The target is a nucleotidyltransferase domain-containing protein from a Thermoproteota archaeon.

Target sequence: MEDIIKPLSSRKEVLFAFLFGSAARGEASSLSDVDIGVFLDPSLSEEDMLEVLMEIASQLKVGIKGDLVLLNKASPSLAFEVIRGRALVVRDERALKEFVHRTLKIYHDRRHYDLRWARRILSR

Starting minibinder sequence: MSKEEIKELKKEKRALLREYLDRQNAFSNSGHPPSEEDLENYRSEQLKIYRKIIELAAMIKKAKEEQ

Computed backbone of the complex, before any changes:
């Protein structure tokens, strides 16, 4: 776990990060089954966000078989799945609360389609 | 490795990462539940892209250390 948290918490660009999917439910057997979502400073340009995400990806060992999600660019259904997990890093609680509120509001408008998908992804 | 070659590797890595993220969103927004085969194919392809990103990142890091 520290091999995941430290690369995320050491970067001021990471406002918050989540563990989700099977690992958040205690079902993952190794780092290779880990799903991670990160939310980066929204003042960054898209190119800078991708560069920071690439640096994070290189610091996480190659054994991650799950997803690495950029929450700034995630669809509402994907964002909802990620925030149902476990927060690993919270540098900016206000940003997190705003994101969760916005995600839940948008998700309720599209709930029918996204719930079927979320349930199948979470059961694997 | 030249500065130009490093710049091309960075562009390739960025393009792969954009593809990786686009595929996540598309998979989550398909509108119907995936088959077990679809999910396995999705995860297999995502892992291939992720491994290429990590490989490129390692190559770039090594090249920068040599400059």
């Amino acid at each position: 776990m520290e091999d995941i948290i430290k690369p995320l918490s050491s970067r001021k660009e990471v406002l918050f990060a989540f563990l989700f999917g099977s690992a958040a439910r205690g079902e993952a057997s190794s780092l290779s089954d880990v799903d991670i979502g990160v939310f980066l400073d929204p003042s960054l340009s898209e190119e800078d966000m991708l560069e920071v995400l690439m640096e994070i990806a290189s610091q996480l060992k190659v054994g991650i078989k799950g997803d690495l999600v950029l929450l700034n660019k995630a669809s509402p259904s994907l964002a909802f799945e990620v925030i149902r997990g476990r927060a690993l890093v919270v540098r900016d609680e206000r940003a997190l609360k705003e994101f969760v509120h916005r995600t839940l509001k948008i998700y309720h408008d599209r709930r029918h389609y996204d719930l079927r998908w979320a349930r199948r992804i979470l059961s694997r | 490795m030249s500065k130009e070659e490093i710049k091309e590797l960075k562009k390739e890595k960025r393009a792969l990462l954009r593809e990786y993220l686009d595929r996540q969103n598309a998979f989550s927004n398909s509108g119907h539940p995936p088959s077990e085969e679809d999910l396995e194919n999705y995860r297999s392809e995502q892992l291939k892209i992720y491994r290429k990103i990590i490989e490129l990142a390692a190559m770039i890091k090594k090249a920068k250390e040599e400059q």

Every structure and outcome described here comes from computational prediction, and none has been measured.

## Design 1: Tyr42His

Changing Tyr42, on the binder's second helix, to histidine ranks lower than the starting design, which remains the reference. The tyrosine hydrogen-bonds to Asp67 in a target loop. The shorter histidine may not reach that far, although the variant cannot be placed reliably enough to tell.

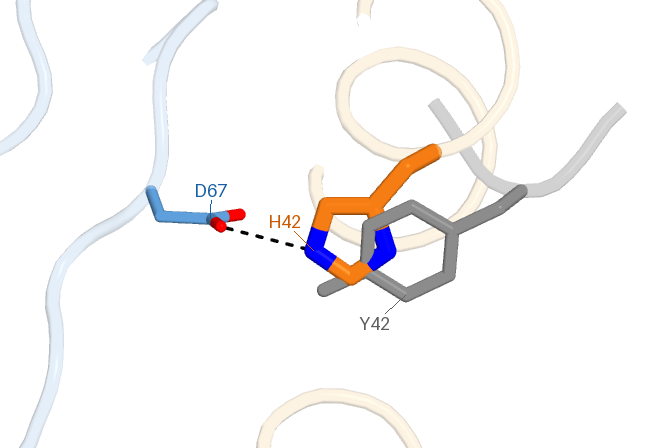
Tyr42His beside target Asp67, with the old side chain gray, the new one orange and target residues blue. The close-ups each come from a single predicted structure, whose polar contacts are dashed; the text follows the consensus of the predictions, so the two can differ.

## Design 2: Tyr20Pro

With Tyr20Pro, in the binder's first helix, the modelled interface deteriorates sharply. Tyr20 hydrogen-bonds to the backbone of target Gly66 and Leu68 and packs against Leu68. Proline lacks both ring and hydroxyl of the phenol group and tends to disrupt helices, which may be why no dependable binding arrangement emerges.

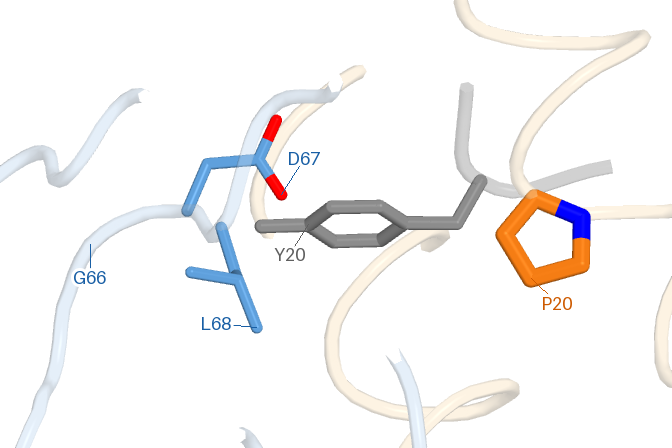
Tyr20Pro with target Gly66, Asp67 and Leu68.

## Design 3: Gln24Arg

Gln24Arg ranks far lower. On the first helix, Gln24 lies against target Asp67 and Val69 and hydrogen-bonds to the backbone of Leu68, a strand residue. The variant's position is uncertain, but a long, charged arginine plausibly fits poorly where a neutral amide meets the backbone.

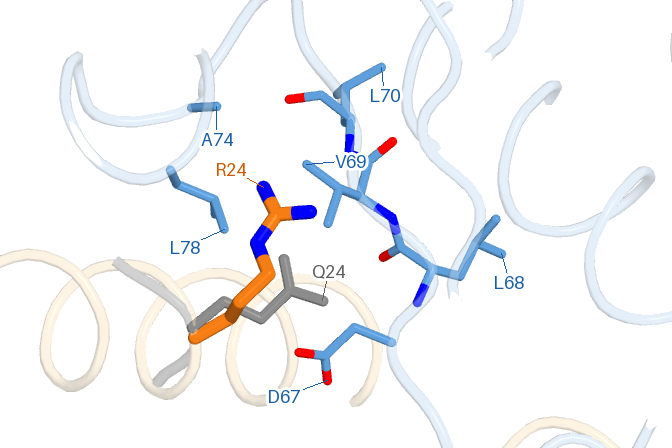
Gln24Arg laid onto the reference pose, near target Asp67, Leu68, Val69 and Leu70.

## Design 4: Ala57Leu

Ala57Leu, on the binder's second helix, ranks about level with the reference and is not kept. The alanine only grazes target Ser58, whereas leucine packs against target Met54. Meanwhile, binder Ser28 and Asn29 each lose a hydrogen bond to target Ser77, so gain and loss may cancel.

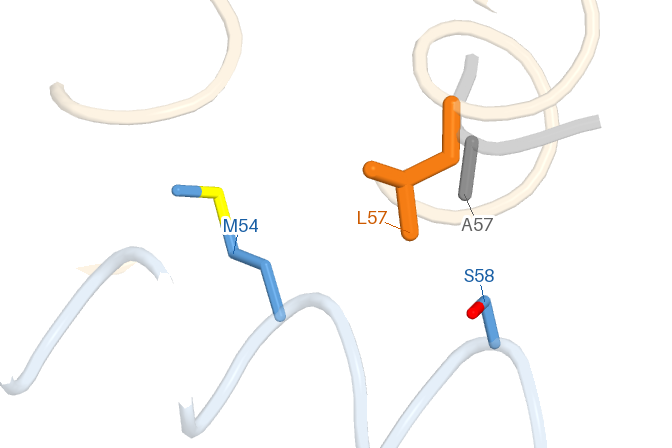
Ala57Leu with target Met54 and Ser58.

## Design 5: Leu17Asn

Leu17Asn is predicted to destabilize the complex. From the first helix, Leu17 rests on a hydrophobic patch of target helix formed by Leu50, Leu53 and Met54. The smaller, polar asparagine probably matches that surface badly, and the model finds no convincing placement for this binder.

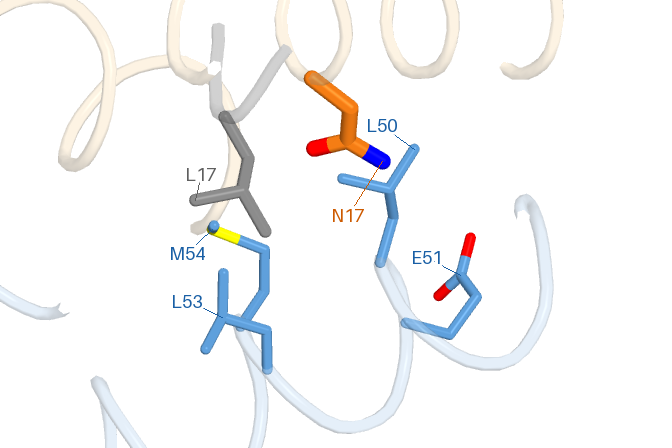
Leu17Asn facing target Leu50, Glu51, Leu53 and Met54.

## Design 6: Arg43Phe

The modelled interface deteriorates greatly with Arg43Phe. Arg43, on the second helix, forms a salt bridge with Asp35 in a target loop. Phenylalanine removes the charge and brings a rigid, nonpolar ring to an acidic partner, a likely reason why the prediction cannot settle on a pose.

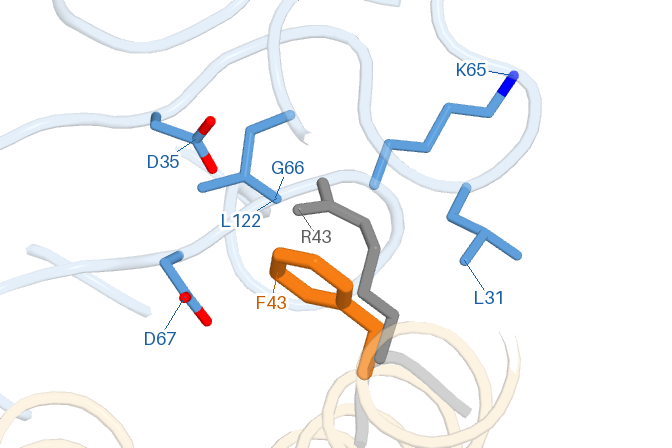
Arg43Phe near target Asp35, Lys65, Gly66 and Asp67.

## Design 7: Gln24Lys

Gln24Lys ranks much lower and, like the arginine variant, yields no trustworthy pose. Lysine could in principle pair with target Asp67, but it gives up the amide that bonds to the target's Leu68 backbone. Together, these variants suggest that glutamine's size and hydrogen-bonding geometry matter more here than charge.

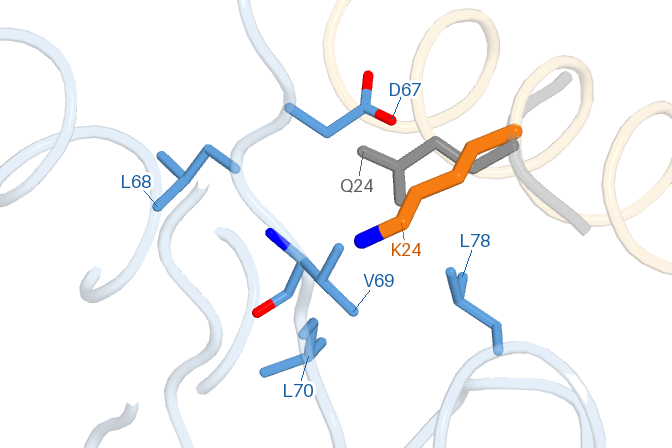
Lysine from Gln24Lys overlaid on the reference pose, with target Asp67, Leu68, Val69 and Leu70.

## Design 8: Leu47Tyr

Leu47Tyr, on the second helix, is predicted to stabilize the complex and becomes the reference. Both side chains pack against target Lys65, but a flat ring may cover the lysine's hydrocarbon stem better. Binder Tyr50 also gains packing against target Ala57, while binder Ser28 loses a backbone hydrogen bond to target Ser77.

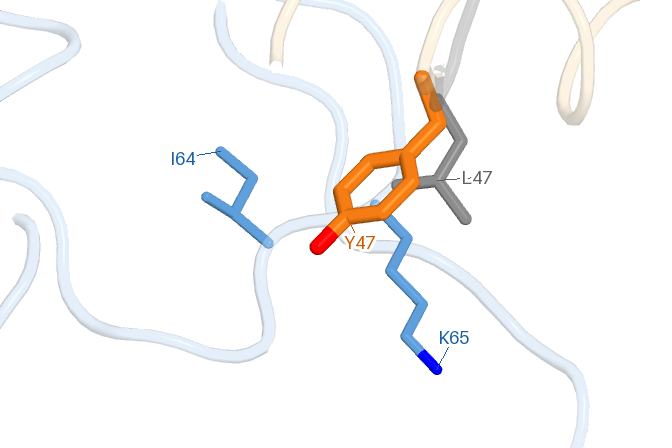
Leu47Tyr alongside target Ile64 and Lys65.

## Design 9: Tyr50Phe

Tyr50Phe leaves the ranking essentially unchanged, so the reference stands. This second-helix ring still packs against target Ala57 but no longer hydrogen-bonds to its backbone, and binder Leu17 loses contact with target Leu53. The tyrosine's hydroxyl apparently contributes little.

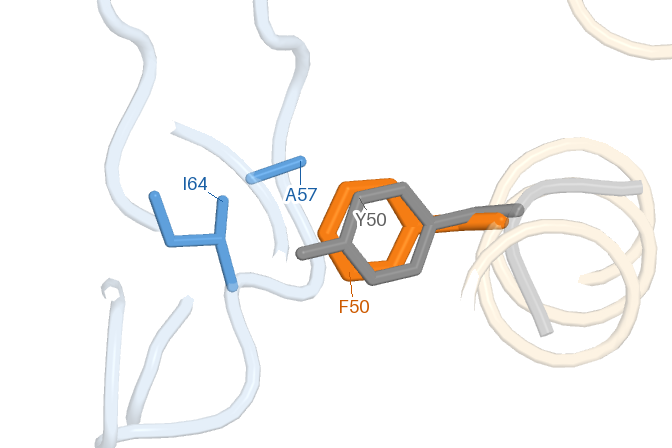
Tyr50Phe with target Ala57 and Ile64.

## Design 10: Asn25Asp

Asn25Asp, on the first helix, ranks lower. Asparagine hydrogen-bonds to the backbone of target Lys73 and Ser75 and packs against Ala74 and Ser75. Aspartate bonds to the backbone and side chain of Ser75 but loses Lys73, probably because a carboxylate cannot donate a hydrogen bond to a carbonyl. New contacts from binder Gln24 and Ser28 do not appear to compensate, and binder Asn29 loses its bond to target Ser77.

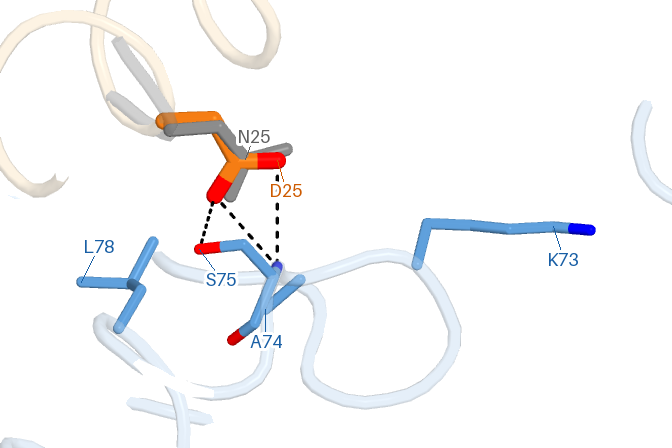
Asn25Asp at target Lys73, Ala74 and Ser75.

## Design 11: Tyr50Arg

With Tyr50Arg the modelled interface improves greatly, and this design, which retains Tyr47, becomes the reference. Where tyrosine engages target Ala57, arginine packs against target Met54 and Leu68 and hydrogen-bonds to the backbone of Ile64 and Gly66. Its long stem and hydrogen-donating tip seem to suit a site with hydrophobic side chains beside exposed loop backbone.

The first helix's contacts shift too. Binder Tyr20 gains target Met54, and binder Leu21 gains target Glu46 and Leu50. Binder Leu17 loses target Leu53 and Met54, and binder Arg18 loses its salt bridge to Glu46.

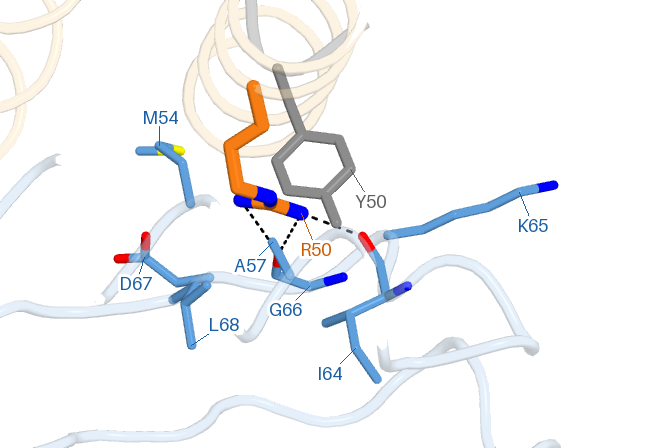
Tyr50Arg among target Met54, Ala57, Ile64, Gly66 and Leu68.

## Design 12: Ile54Phe

Ile54Phe is predicted to destabilize the complex severely. On the binder's second helix, Ile54 packs against target Ala57 and Ser58. Phenylalanine keeps both and adds target Met54, so the contacts alone do not explain the result. The ring may simply be too bulky for this spot.

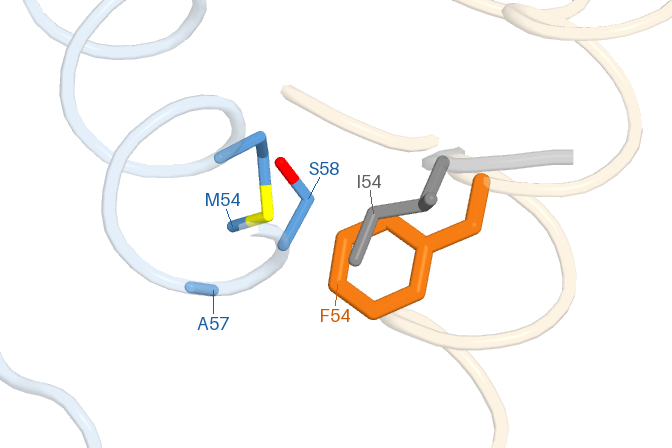
Ile54Phe against target Met54, Ala57 and Ser58.

## Design 13: Ile53Val

The modelled interface holds steady with Ile53Val, and the reference is unchanged. Both second-helix side chains pack against target Met54, which binder Leu17 now touches again. Isoleucine's extra carbon seems dispensable.

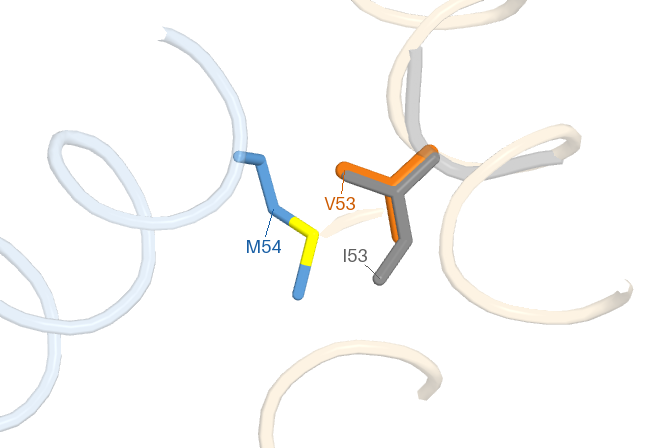
Ile53Val next to target Met54.

## Design 14: Asn25Gln

Asn25Gln ranks about the same and is not carried forward. Glutamine keeps the hydrogen bond to the target's Lys73 backbone and adds packing there, while giving up the bond to Ser75. Read alongside the aspartate variant, this suggests that a neutral amide able to bond to Lys73 matters more than exact length.

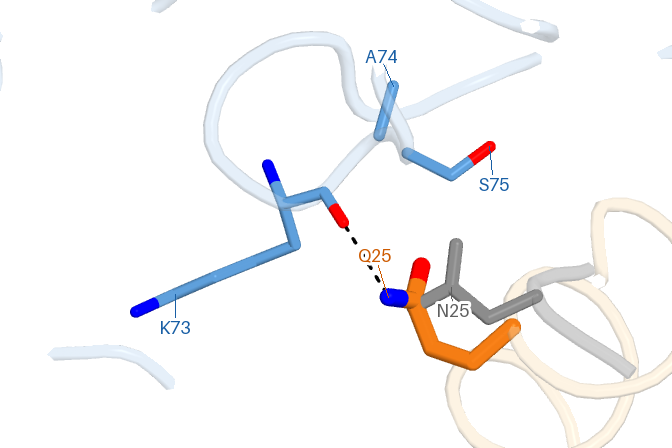
Asn25Gln with target Lys73, Ala74 and Ser75.

## Design 15: Leu17Ile

Leu17Ile ranks far lower. Isoleucine keeps leucine's contact with target Leu50 and adds Met54, but the neighboring contacts rearrange. Binder Leu21 trades target Glu46 and Lys73 for Leu70, binder Tyr20 and Gln24 gain hydrogen bonds to target Asp67, and Gln24 loses the bond it makes in the reference to the target's Leu70 backbone. Branching close to the main chain may seat the helix differently, implying that position 17 needs leucine's shape as well as its hydrophobicity.

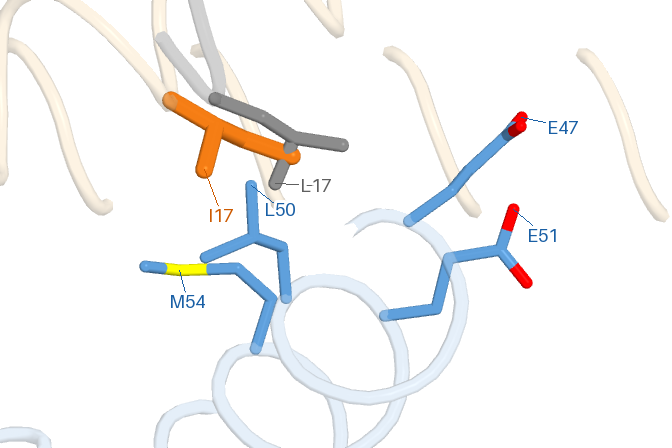
Leu17Ile near target Glu47, Leu50, Glu51 and Met54.

## Design 16: Asn29His

Asn29His makes no clear difference to the ranking, and the reference stays. By now this first-helix asparagine only brushes target Ser75 and Ser77, and histidine makes no consistent contact. There appears to be little to lose here.

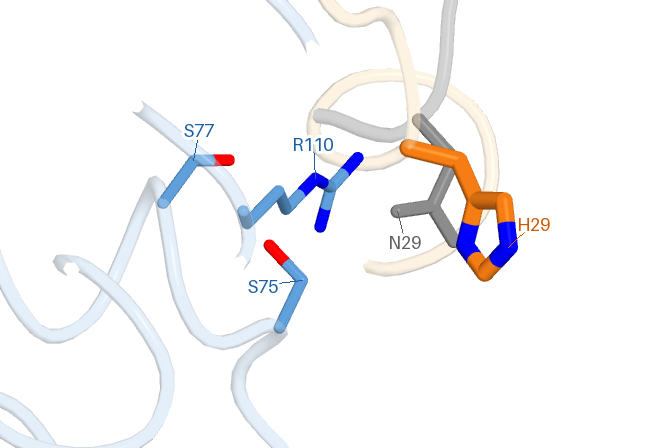
Asn29His with target Ser75, Ser77 and Arg110.

## Design 17: Arg43Ser

The modelled interface deteriorates with Arg43Ser. Serine touches target Gly66 but cannot replace the salt bridge to Asp35. Since both a small polar residue and a large aromatic one fare worse than arginine, the charge pair is probably what counts.

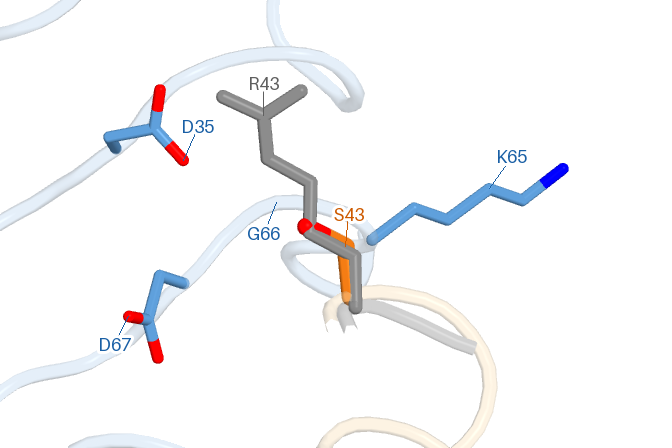
Arg43Ser near target Asp35, Lys65, Gly66 and Asp67.

## Design 18: Leu21Gln

Leu21Gln is predicted to destabilize the complex substantially. From the first helix, leucine packs against target Glu46, Leu50 and Lys73, whereas glutamine keeps only Lys73, presumably because its polar tip is a poor partner for nonpolar surface. Binder Gln24 again loses the target's Leu70 backbone, bonding to Asp67 and Leu68 instead, and binder Ser28 loses its backbone bond to target Ser77.

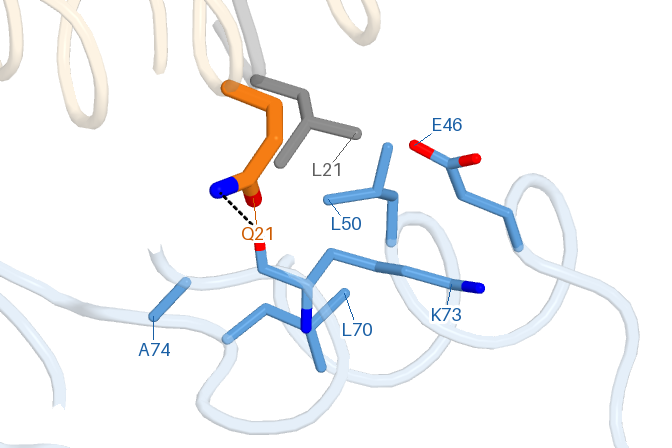
Leu21Gln with target Glu46, Leu50, Leu70 and Lys73.

## Design 19: Arg50Trp

Arg50Trp ranks far lower. Tryptophan packs against target Ala57, as tyrosine and phenylalanine do, and forfeits arginine's contacts with target Met54, Ile64, Gly66 and Leu68. Binder Tyr20 and Leu21 lose the packing they gained with arginine. Binder Arg14 and Arg18 form salt bridges to target Glu47 and Glu46, evidently without making up the difference. A rigid ring seems unable to reproduce arginine's reach and backbone bonding.

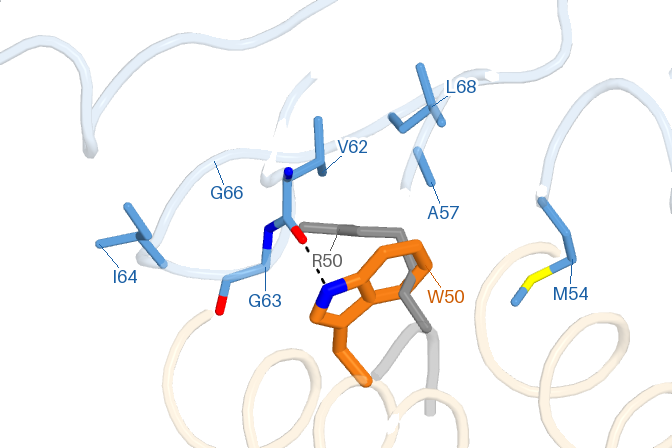
Arg50Trp among target Met54, Ala57, Ile64, Gly66 and Leu68.

## What the predictions favor

The best design overall is design 11, carrying Leu47Tyr and Tyr50Arg. It ranks far higher than the start, and its interface is predicted with confidence.

Final sequence: MSKEEIKELKKEKRALLREYLDRQNAFSNSGHPPSEEDLENYRSEQYKIRRKIIELAAMIKKAKEEQ

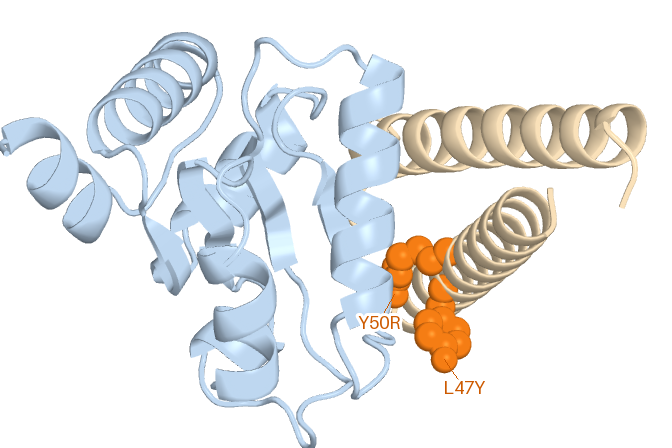
The final complex, with the target pale blue, the binder pale orange and the changed side chains as orange spheres.

On the binder's first helix, the predictions favor leucines at 17 and 21 to cover the target surface around Leu50. They also favor side chains that hydrogen-bond to target backbone: Tyr20 to Leu68, Gln24 to Leu70, and asparagine or glutamine at 25 to Lys73.

On the second helix, the largest predicted gain comes from Arg50, which combines packing against target Met54 and Leu68 with bonds to the backbone of Ile64 and Gly66. Around it, the models prefer Tyr47 against target Ile64 and Lys65, Tyr42 reaching target Asp67, Arg43 paired with target Asp35, and a compact hydrophobic residue such as isoleucine at 54. Binder positions 29, 53 and 57 tolerate the changes tried.

The predictions argue against polar replacements for the two leucines, isoleucine at 17, proline at 20, positive charge at 24, negative charge at 25, histidine at 42, loss of the charge at 43, and aromatic rings at 50 or 54. Extra contacts alone do not ensure a higher rank: in these models, the target rewards closely fitted packing joined to hydrogen bonds with its exposed backbone.